The target is ribonucleoside-diphosphate reductase from Micromonospora.

Target sequence: MAEAAELAHRGGDRTMTDPEQRVPASQRRPGSTVEFVLDGTEGRLITAVAPDGRLTHVDLRVDKHGSTLAGLTEALSIAVTTGLRAGAPVSAFVTELWQTRYTPAGRTDDPEVPEATSLGDYLARRLHHLAVERPHDGAPRRPAVGAAADRARTGTR

Starting binder sequence: DPEYDRLKKEFEEVIAKSKSPAGIEFGYRLLERLERRFNEVVGNPKELTLIFQVMGIRDRVLGVVLKAFDN

Folding the sequences together gives this model.
Amino acid sequence: MAEAAELAHRGGDRTMTDPEQRVPASQRRPGSTVEFVLDGTEGRLITAVAPDGRLTHVDLRVDKHGSTLAGLTEALSIAVTTGLRAGAPVSAFVTELWQTRYTPAGRTDDPEVPEATSLGDYLARRLHHLAVERPHDGAPRRPAVGAAADRARTGTR
Amino acid sequence: DPEYDRLKKEFEEVIAKSKSPAGIEFGYRLLERLERRFNEVVGNPKELTLIFQVMGIRDRVLGVVLKAFDN
């Protein structure tokens, strides 16, 4: 039967399941890519925001593919992304990663982060910049009234 | 390896505090990734040191993730 022969040579199954066709184009949100060198290690940080401006993707990579560092950095990215999508505030990750120490550490070529004590610290500093520019939390505030549950503060700044 | 066993136990204690089946599943998948890397580099002191340093950080990061799942 000709069908069995085609199945046996289905290397094309991979081409028939194009990953981009399984992900609608609308899910390819505008992203930022920052390339960096930290103490001689090249890497990049890929971030993306949802339509409401909330950070929903964080992918820190190093150019040492297959290395322990690359695998650990990928696992960190997955954890941060997963937490953000589950509603974790960006600031919680900044707190836990800030000034963590592991190699590579030292100078970077990134003007926003001239020095970092680890890839985790580098990520924390970049996330901090993003959180300052796009503040948000998982719960809505009453922006028109601020702390207006306290009547005395309605209309103040 | 007694340092790895200690760090794994700490990781598992963080997972055990989660109330969310999805969070628990994520925690064990993350631990499995770390354990696979550890087993790949057993016998390489520099790579083991890096794993141990990062696992301590991952414990705290995992705690943030699981708290989000629990909320």
């Amino acid at each position: 039967m000709a069908e069995a022969a085609e199945l046996a040579h289905r290397g094309g199954d991979r081409t028939m399941t194009d990953p981009e066709q399984r992900v609608p184009a609308s899910q390819r949100r505008p992203g930022s890519t920052v390339e960096f060198v930290l103490d001689g290690t090249e890497g990049r940080l890929i971030t993306a925001v949802a339509p409401d401006g909330r950070l929903t993707h964080v992918d820190l990579r190093v150019d040492k593919h297959g290395s322990t560092l690359a695998g650990l950095t990928e696992a960190l990215s997955i954890a941060v992304t997963t937490g953000l999508r589950a509603g974790a505030p960006v600031s919680a990750f900044v707190t836990e990663l800030w000034q963590t120490r592991y190699t590579p550490a030292g100078r970077t070529d990134d003007p926003e982060v001239p020095e970092a004590t680890s890839l985790g610290d580098y990520l924390a500093r970049r996330l901090h910049h993003l959180a300052v520019e796009r503040p948000h939390d998982g719960a809505p505030r009453r922006p028109a009234v601020g702390a207006a549950a306290d009547r005395a503060r309605t209309g103040t700044r | 390896d007694p340092e790895y066993d200690r760090l794994k136990k700490e990781f598992e204690e963080v997972i055990a505090k989660s109330k969310s089946p999805a969070g628990i599943e994520f925690g064990y998948r993350l631990l499995e990734r770390l354990e696979r890397r550890f087993n790949e580099v057993v016998g390489n002191p520099k790579e083991l040191t890096l794993i141990f340093q990062v696992m301590g950080i991952r414990d705290r990061v995992l705690g943030v993730v699981l708290k989000a799942f629990d909320n």

Every structure and effect described here is a prediction, and none rests on a binding measurement.

Problem: Round 1 applies Q53->F/V61->N to the starting binder, the first baseline. Binder Q53 rests against target Y102, and binder V61 against target L76, F93 and L97. What happens to predicted affinity?

Solution: It is far lower, and no reliable bound arrangement emerges. A likely cause is that asparagine brings a polar amide into a hydrophobic patch, though the two substitutions are not tested separately.

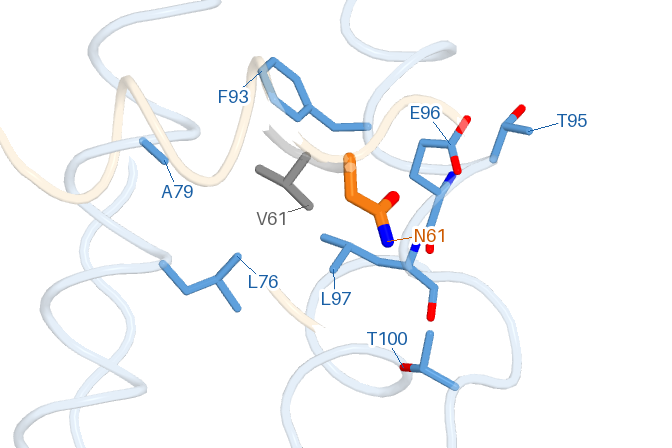
V61->N, overlaid on the earlier pose near target L76, F93 and L97, with the old side chain gray, the new one orange and target residues blue. Each close-up shows one of several predicted models, with close polar atoms joined by dashes; the description keeps to bonds found in a majority of the models.

Problem: Binder E47 hydrogen-bonds to target T68, while binder V64 touches target A92 and F93. How does E47->K/V64->Y fare?

Solution: The modelled interface deteriorates severely, and the binder cannot be placed with confidence. Tyrosine may be too bulky for the valine's site, and the charge reversal could also contribute.

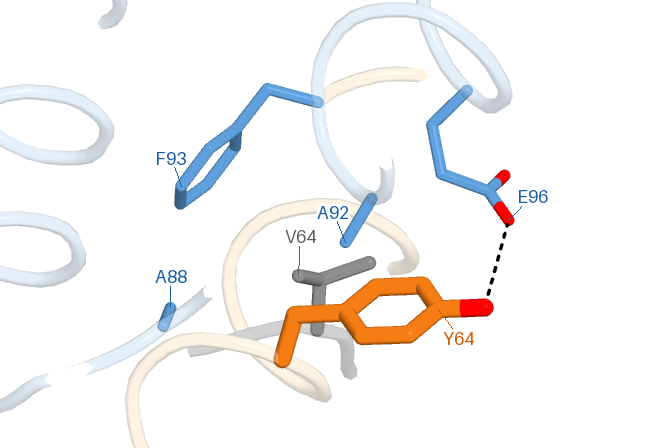
V64->Y beside target A88, A92, F93 and E96.

Problem: Round 3 tries F26->H/I57->Q. Binder F26 covers target I78, A79 and T82, and binder I57 meets target T100 and Y102. What is the effect?

Solution: The pair is expected to reduce affinity greatly. The binder's position becomes uncertain, plausibly because hydrophobic contacts on two of its helices turn polar at once.

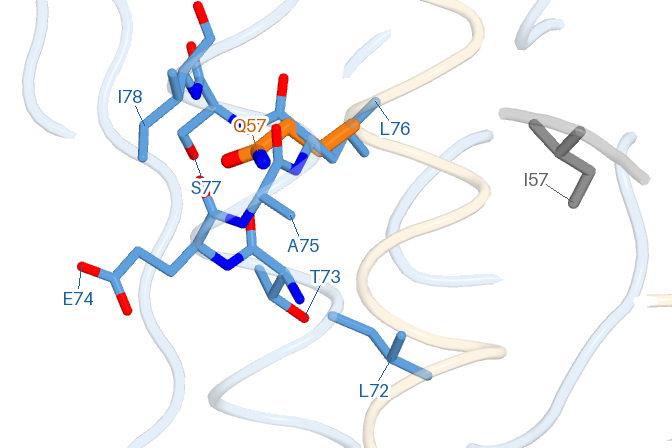
I57->Q, overlaid on the earlier pose, with target residues L72 through I78.

Problem: Binder F26 lies on target I78, A79 and T82, and binder R33 forms a salt bridge with target E74. What does F26->Y/R33->F do?

Solution: Predicted affinity is lower, and the binder shifts. Its Y26 keeps target A79 and T82 but loses I78, while its F33 trades the salt bridge for target A4, G71 and A75. The new rings may favor a poorer seating, but neither can be blamed alone.

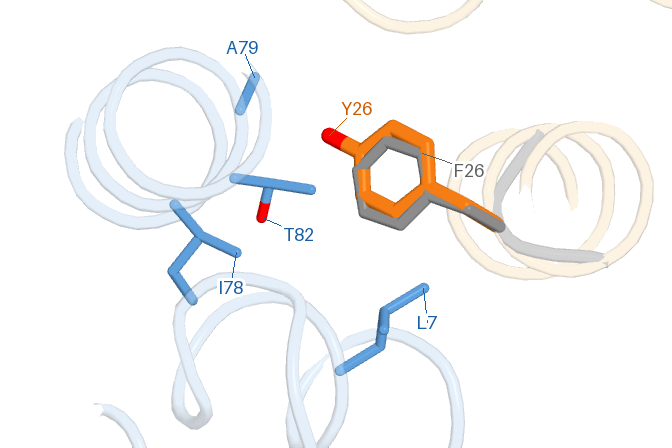
F26->Y near target I78, A79 and T82, with the old binder overlaid on the new pose.

Problem: Binder V65, on helix 3, sits against target A79, G83 and F93. How does the design respond to V65->F?

Solution: The predicted effect is strongly negative, leaving no dependable model of the complex. Alanine and glycine let the target helix approach closely, so there is probably too little room for a phenyl ring.

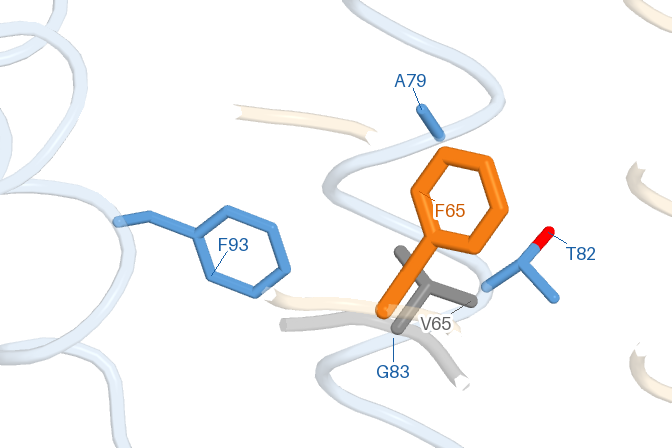
V65->F among target A79, T82, G83 and F93.

Problem: A turn further along, binder A68 touches target A86 and A88. What follows from A68->S?

Solution: Predicted affinity is much lower. Serine keeps both neighbors and adds a hydrogen bond to the backbone of target A88, so the contacts do not explain the drop. One possibility is that stripping water from the hydroxyl costs more than the new bond returns.

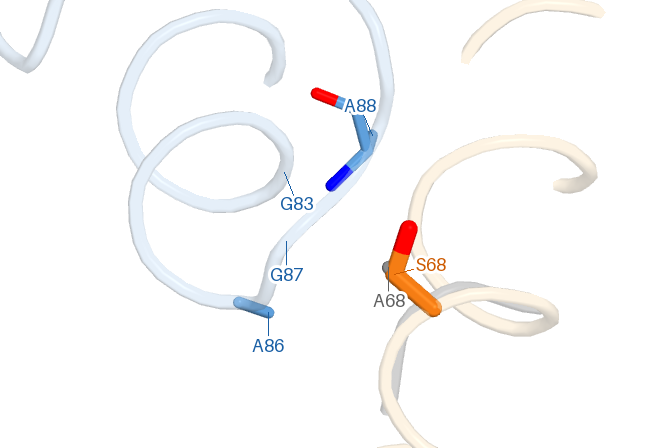
A68->S beside target G83, A86, G87 and A88.

Problem: Binder R37, on helix 2, hydrogen-bonds to the backbone of target G66 and leans on target T68. What does R37->I bring?

Solution: This substitution is expected to enhance affinity, and it enters the baseline. Isoleucine gives up the old contacts and settles against target G71 and L72. A compact hydrophobic side chain probably suits this nonpolar stretch of helix, and it has less flexibility to lose on binding than arginine.

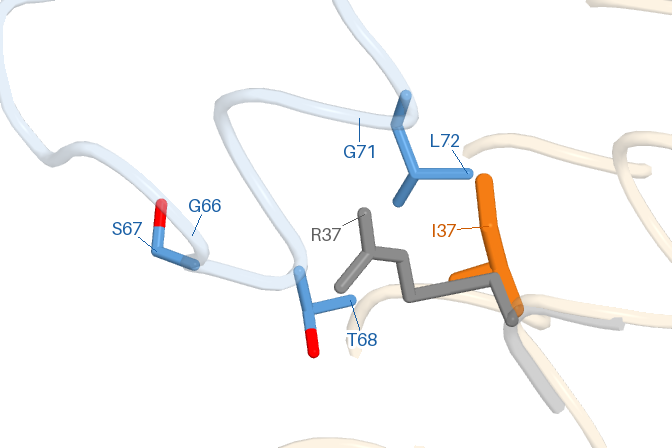
R37->I with target G66, T68, G71 and L72.

Problem: Round 8 makes L30->Q/I51->F. In the baseline, binder L30 contacts target A75, and binder I51 only grazes target L72. How does the pair compare?

Solution: The modelled interface improves, and both substitutions are kept. Binder F51 now rests on target L72, while binder Q30 brushes target A75, I78 and A79. Elsewhere, binder E47 gains close contact with target T68, but binder R33 loses its salt bridge, binder L50 leaves target L72, and binder R58 loses its hydrogen bond to that leucine's backbone. The larger ring may fill a gap beside the leucine, although the gain belongs to the pair.

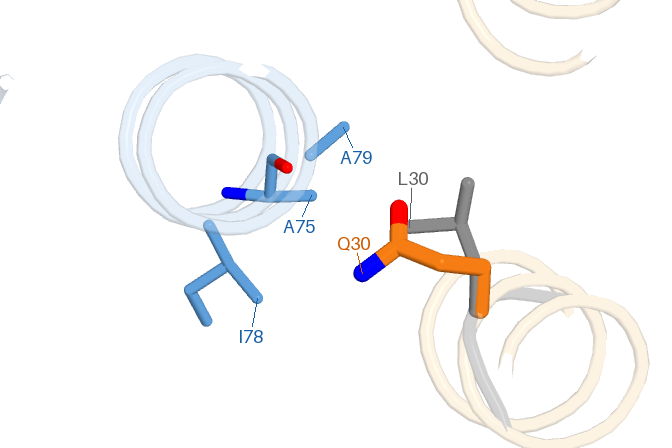
L30->Q near target A75, I78 and A79, with the old binder overlaid on the new pose.

Problem: Binder A22 has no lasting contact with the target, whereas binder F26 still covers target I78, A79 and T82. What comes of A22->I/F26->V?

Solution: Predicted affinity is about the same, so the baseline stays. Binder I22 finds no steady partner, and binder V26 reaches only target T82. New contacts from binder Q30 to target A79 and from binder L50 to target L72 may offset the missing ring.

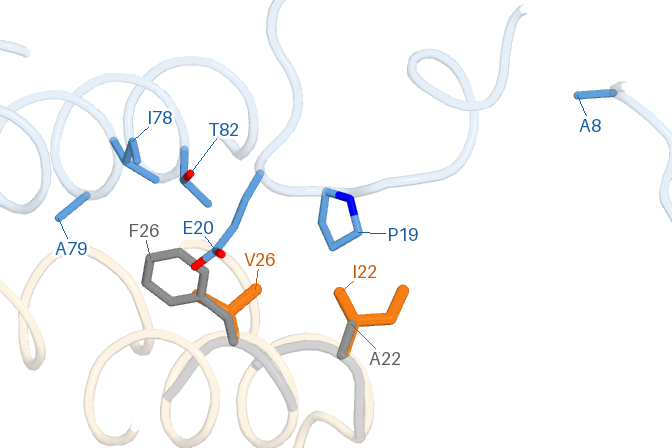
A22->I/F26->V, with target residues including I78, A79 and T82.

Problem: Binder R33 now lies against target A75, and binder V41 against target T68. What is the result of R33->K/V41->L?

Solution: The predicted effect is neutral, and the pair is set aside. Binder K33 keeps target A75 and restores the salt bridge to target E74, while binder L41 stays on target T68. Binder Q30 gains a hydrogen bond to the target A75 backbone, and binder E47 fits less closely against target T68. The salt bridge seems to be worth little, perhaps because water competes for both charges.

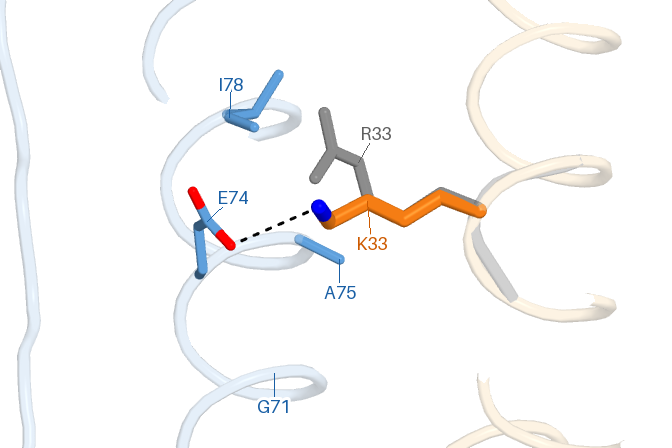
R33->K beside target G71, E74, A75 and I78.

Problem: Round 11 changes binder Q53, which touches target Y102. How does Q53->R perform?

Solution: Predicted affinity hardly moves, and glutamine is retained. Arginine touches the same tyrosine, suggesting that either long side chain can supply this contact, with or without a charge.

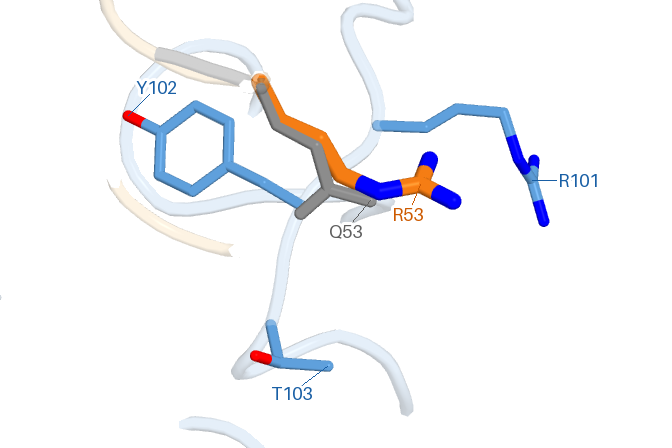
Q53->R next to target R101, Y102 and T103.

Problem: Binder S20 sits in a loop without a steady target partner, and binder R58 contacts target A75 and L76. What happens with S20->N/R58->I?

Solution: Predicted affinity is higher, and this variant becomes the baseline. Binder N20 remains without a partner, and binder I58 keeps target A75 and L76. Binder Q30 gains a hydrogen bond to the target A75 backbone and binder V61 reaches target A79, while binder E47 sits less snugly on target T68. Isoleucine probably serves this nonpolar patch without burying a charge, though the loop substitution may share the credit.

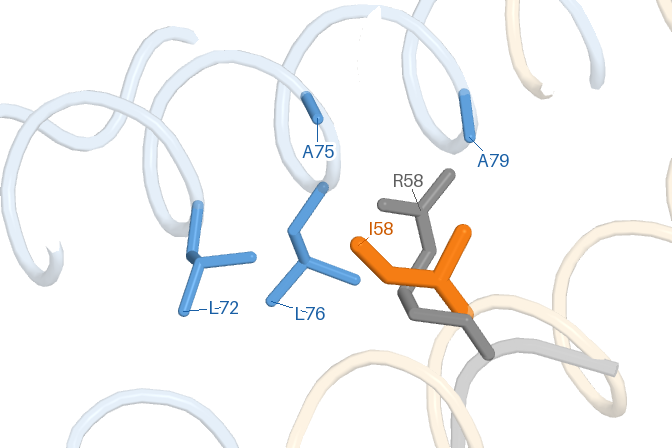
R58->I among target L72, A75, L76 and A79.

Problem: Binder V65 now contacts target A79, T82, G83 and F93. What does V65->Q do to the modelled interface?

Solution: It deteriorates, so valine stays. Glutamine holds target T82 and G83 but loses A79 and F93. Together with the phenylalanine result, this suggests a site that needs a side chain both small and hydrophobic.

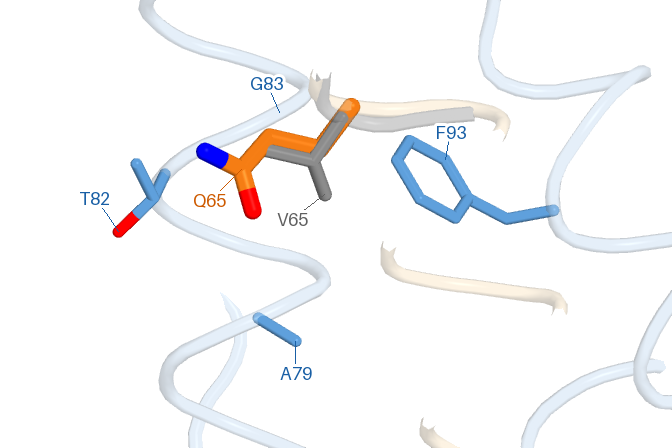
V65->Q with target A79, T82, G83 and F93.

Problem: Round 14 tests F26->Y/E47->L. Binder F26 lies across target I78, A79 and T82, and binder E47 hydrogen-bonds to target T68. Where does predicted affinity end up?

Solution: It is essentially unchanged, and neither substitution is adopted. Tyrosine preserves the ring's contacts, while leucine only skims target T68, so that hydrogen bond appears dispensable. In hindsight, R33->F is the likelier culprit in round 4, although the baseline has changed since then.

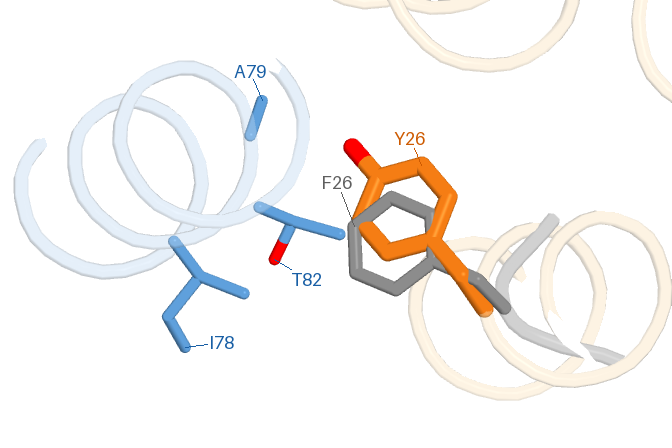
F26->Y against target I78, A79 and T82.

Problem: Binder F38 makes no persistent target contact, and binder Q53 rests on target Y102. How does F38->Y/Q53->K fare?

Solution: The modelled interface holds level, and the baseline stands. Binder Y38 also lacks a steady partner, and lysine keeps the contact with target Y102, probably through its hydrocarbon stem, as arginine can.

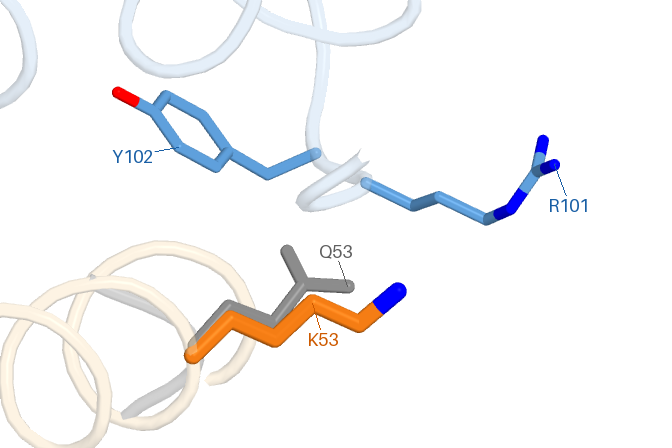
Q53->K near target R101 and Y102, with the old binder overlaid on the new pose.

Problem: Neither binder E3, on helix 1, nor binder K67, on helix 3, touches the target consistently. What is the effect of E3->I/K67->E?

Solution: Predicted affinity remains similar, and the pair is not kept. Neither new side chain forms a stable target contact, which likely explains why these charge changes matter so little.

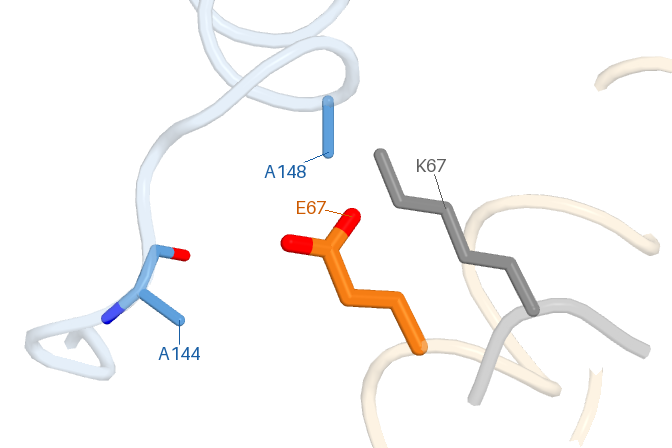
K67->E with target A144 and A148.

The best design is the baseline from round 12, carrying S20->N/L30->Q/R37->I/I51->F/R58->I. Its predicted affinity is far higher than that of the starting binder, and its interface is modelled with confidence.

Final binder sequence: DPEYDRLKKEFEEVIAKSKNPAGIEFGYRQLERLERIFNEVVGNPKELTLFFQVMGIIDRVLGVVLKAFDN

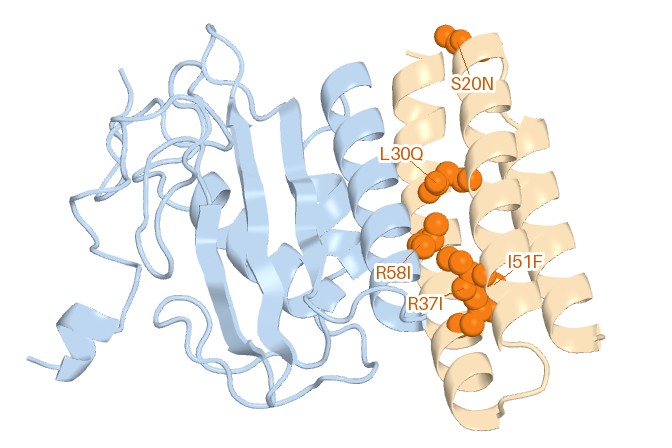
The whole final complex, with the target pale blue, the binder pale orange and side chains that differ from the start as orange spheres.

The predictions favor a binder that lays a closely fitted hydrophobic face along the target's helical surface from T68 to A86, and onto neighboring target F93 and Y102. Binder helix 3 carries most of this interface: F51, V54 and I58 cover target L72, A75 and L76, while binder V61, V64 and V65 surround target F93. Binder L50 and I57 flank target Y102, and binder A68 and F69 meet target A86. From helix 2, binder I37 adds a compact nonpolar contact, the only gain traced to a single substitution.

Polar contacts remain from binder Q30 to the target A75 backbone and from binder R60 to target E96, though their individual value is untested. Binder position 53 accepts glutamine, arginine or lysine. Within the pairs tried, binder position 26 tolerates tyrosine or valine, and position 47 tolerates leucine.

The predictions favor keeping valine at binder position 65 and alanine at 68, avoiding added bulk or polarity there. With less certainty, because the evidence comes from paired substitutions, they also argue against polar residues at binder positions 57 and 61 and large rings at 33 and 64.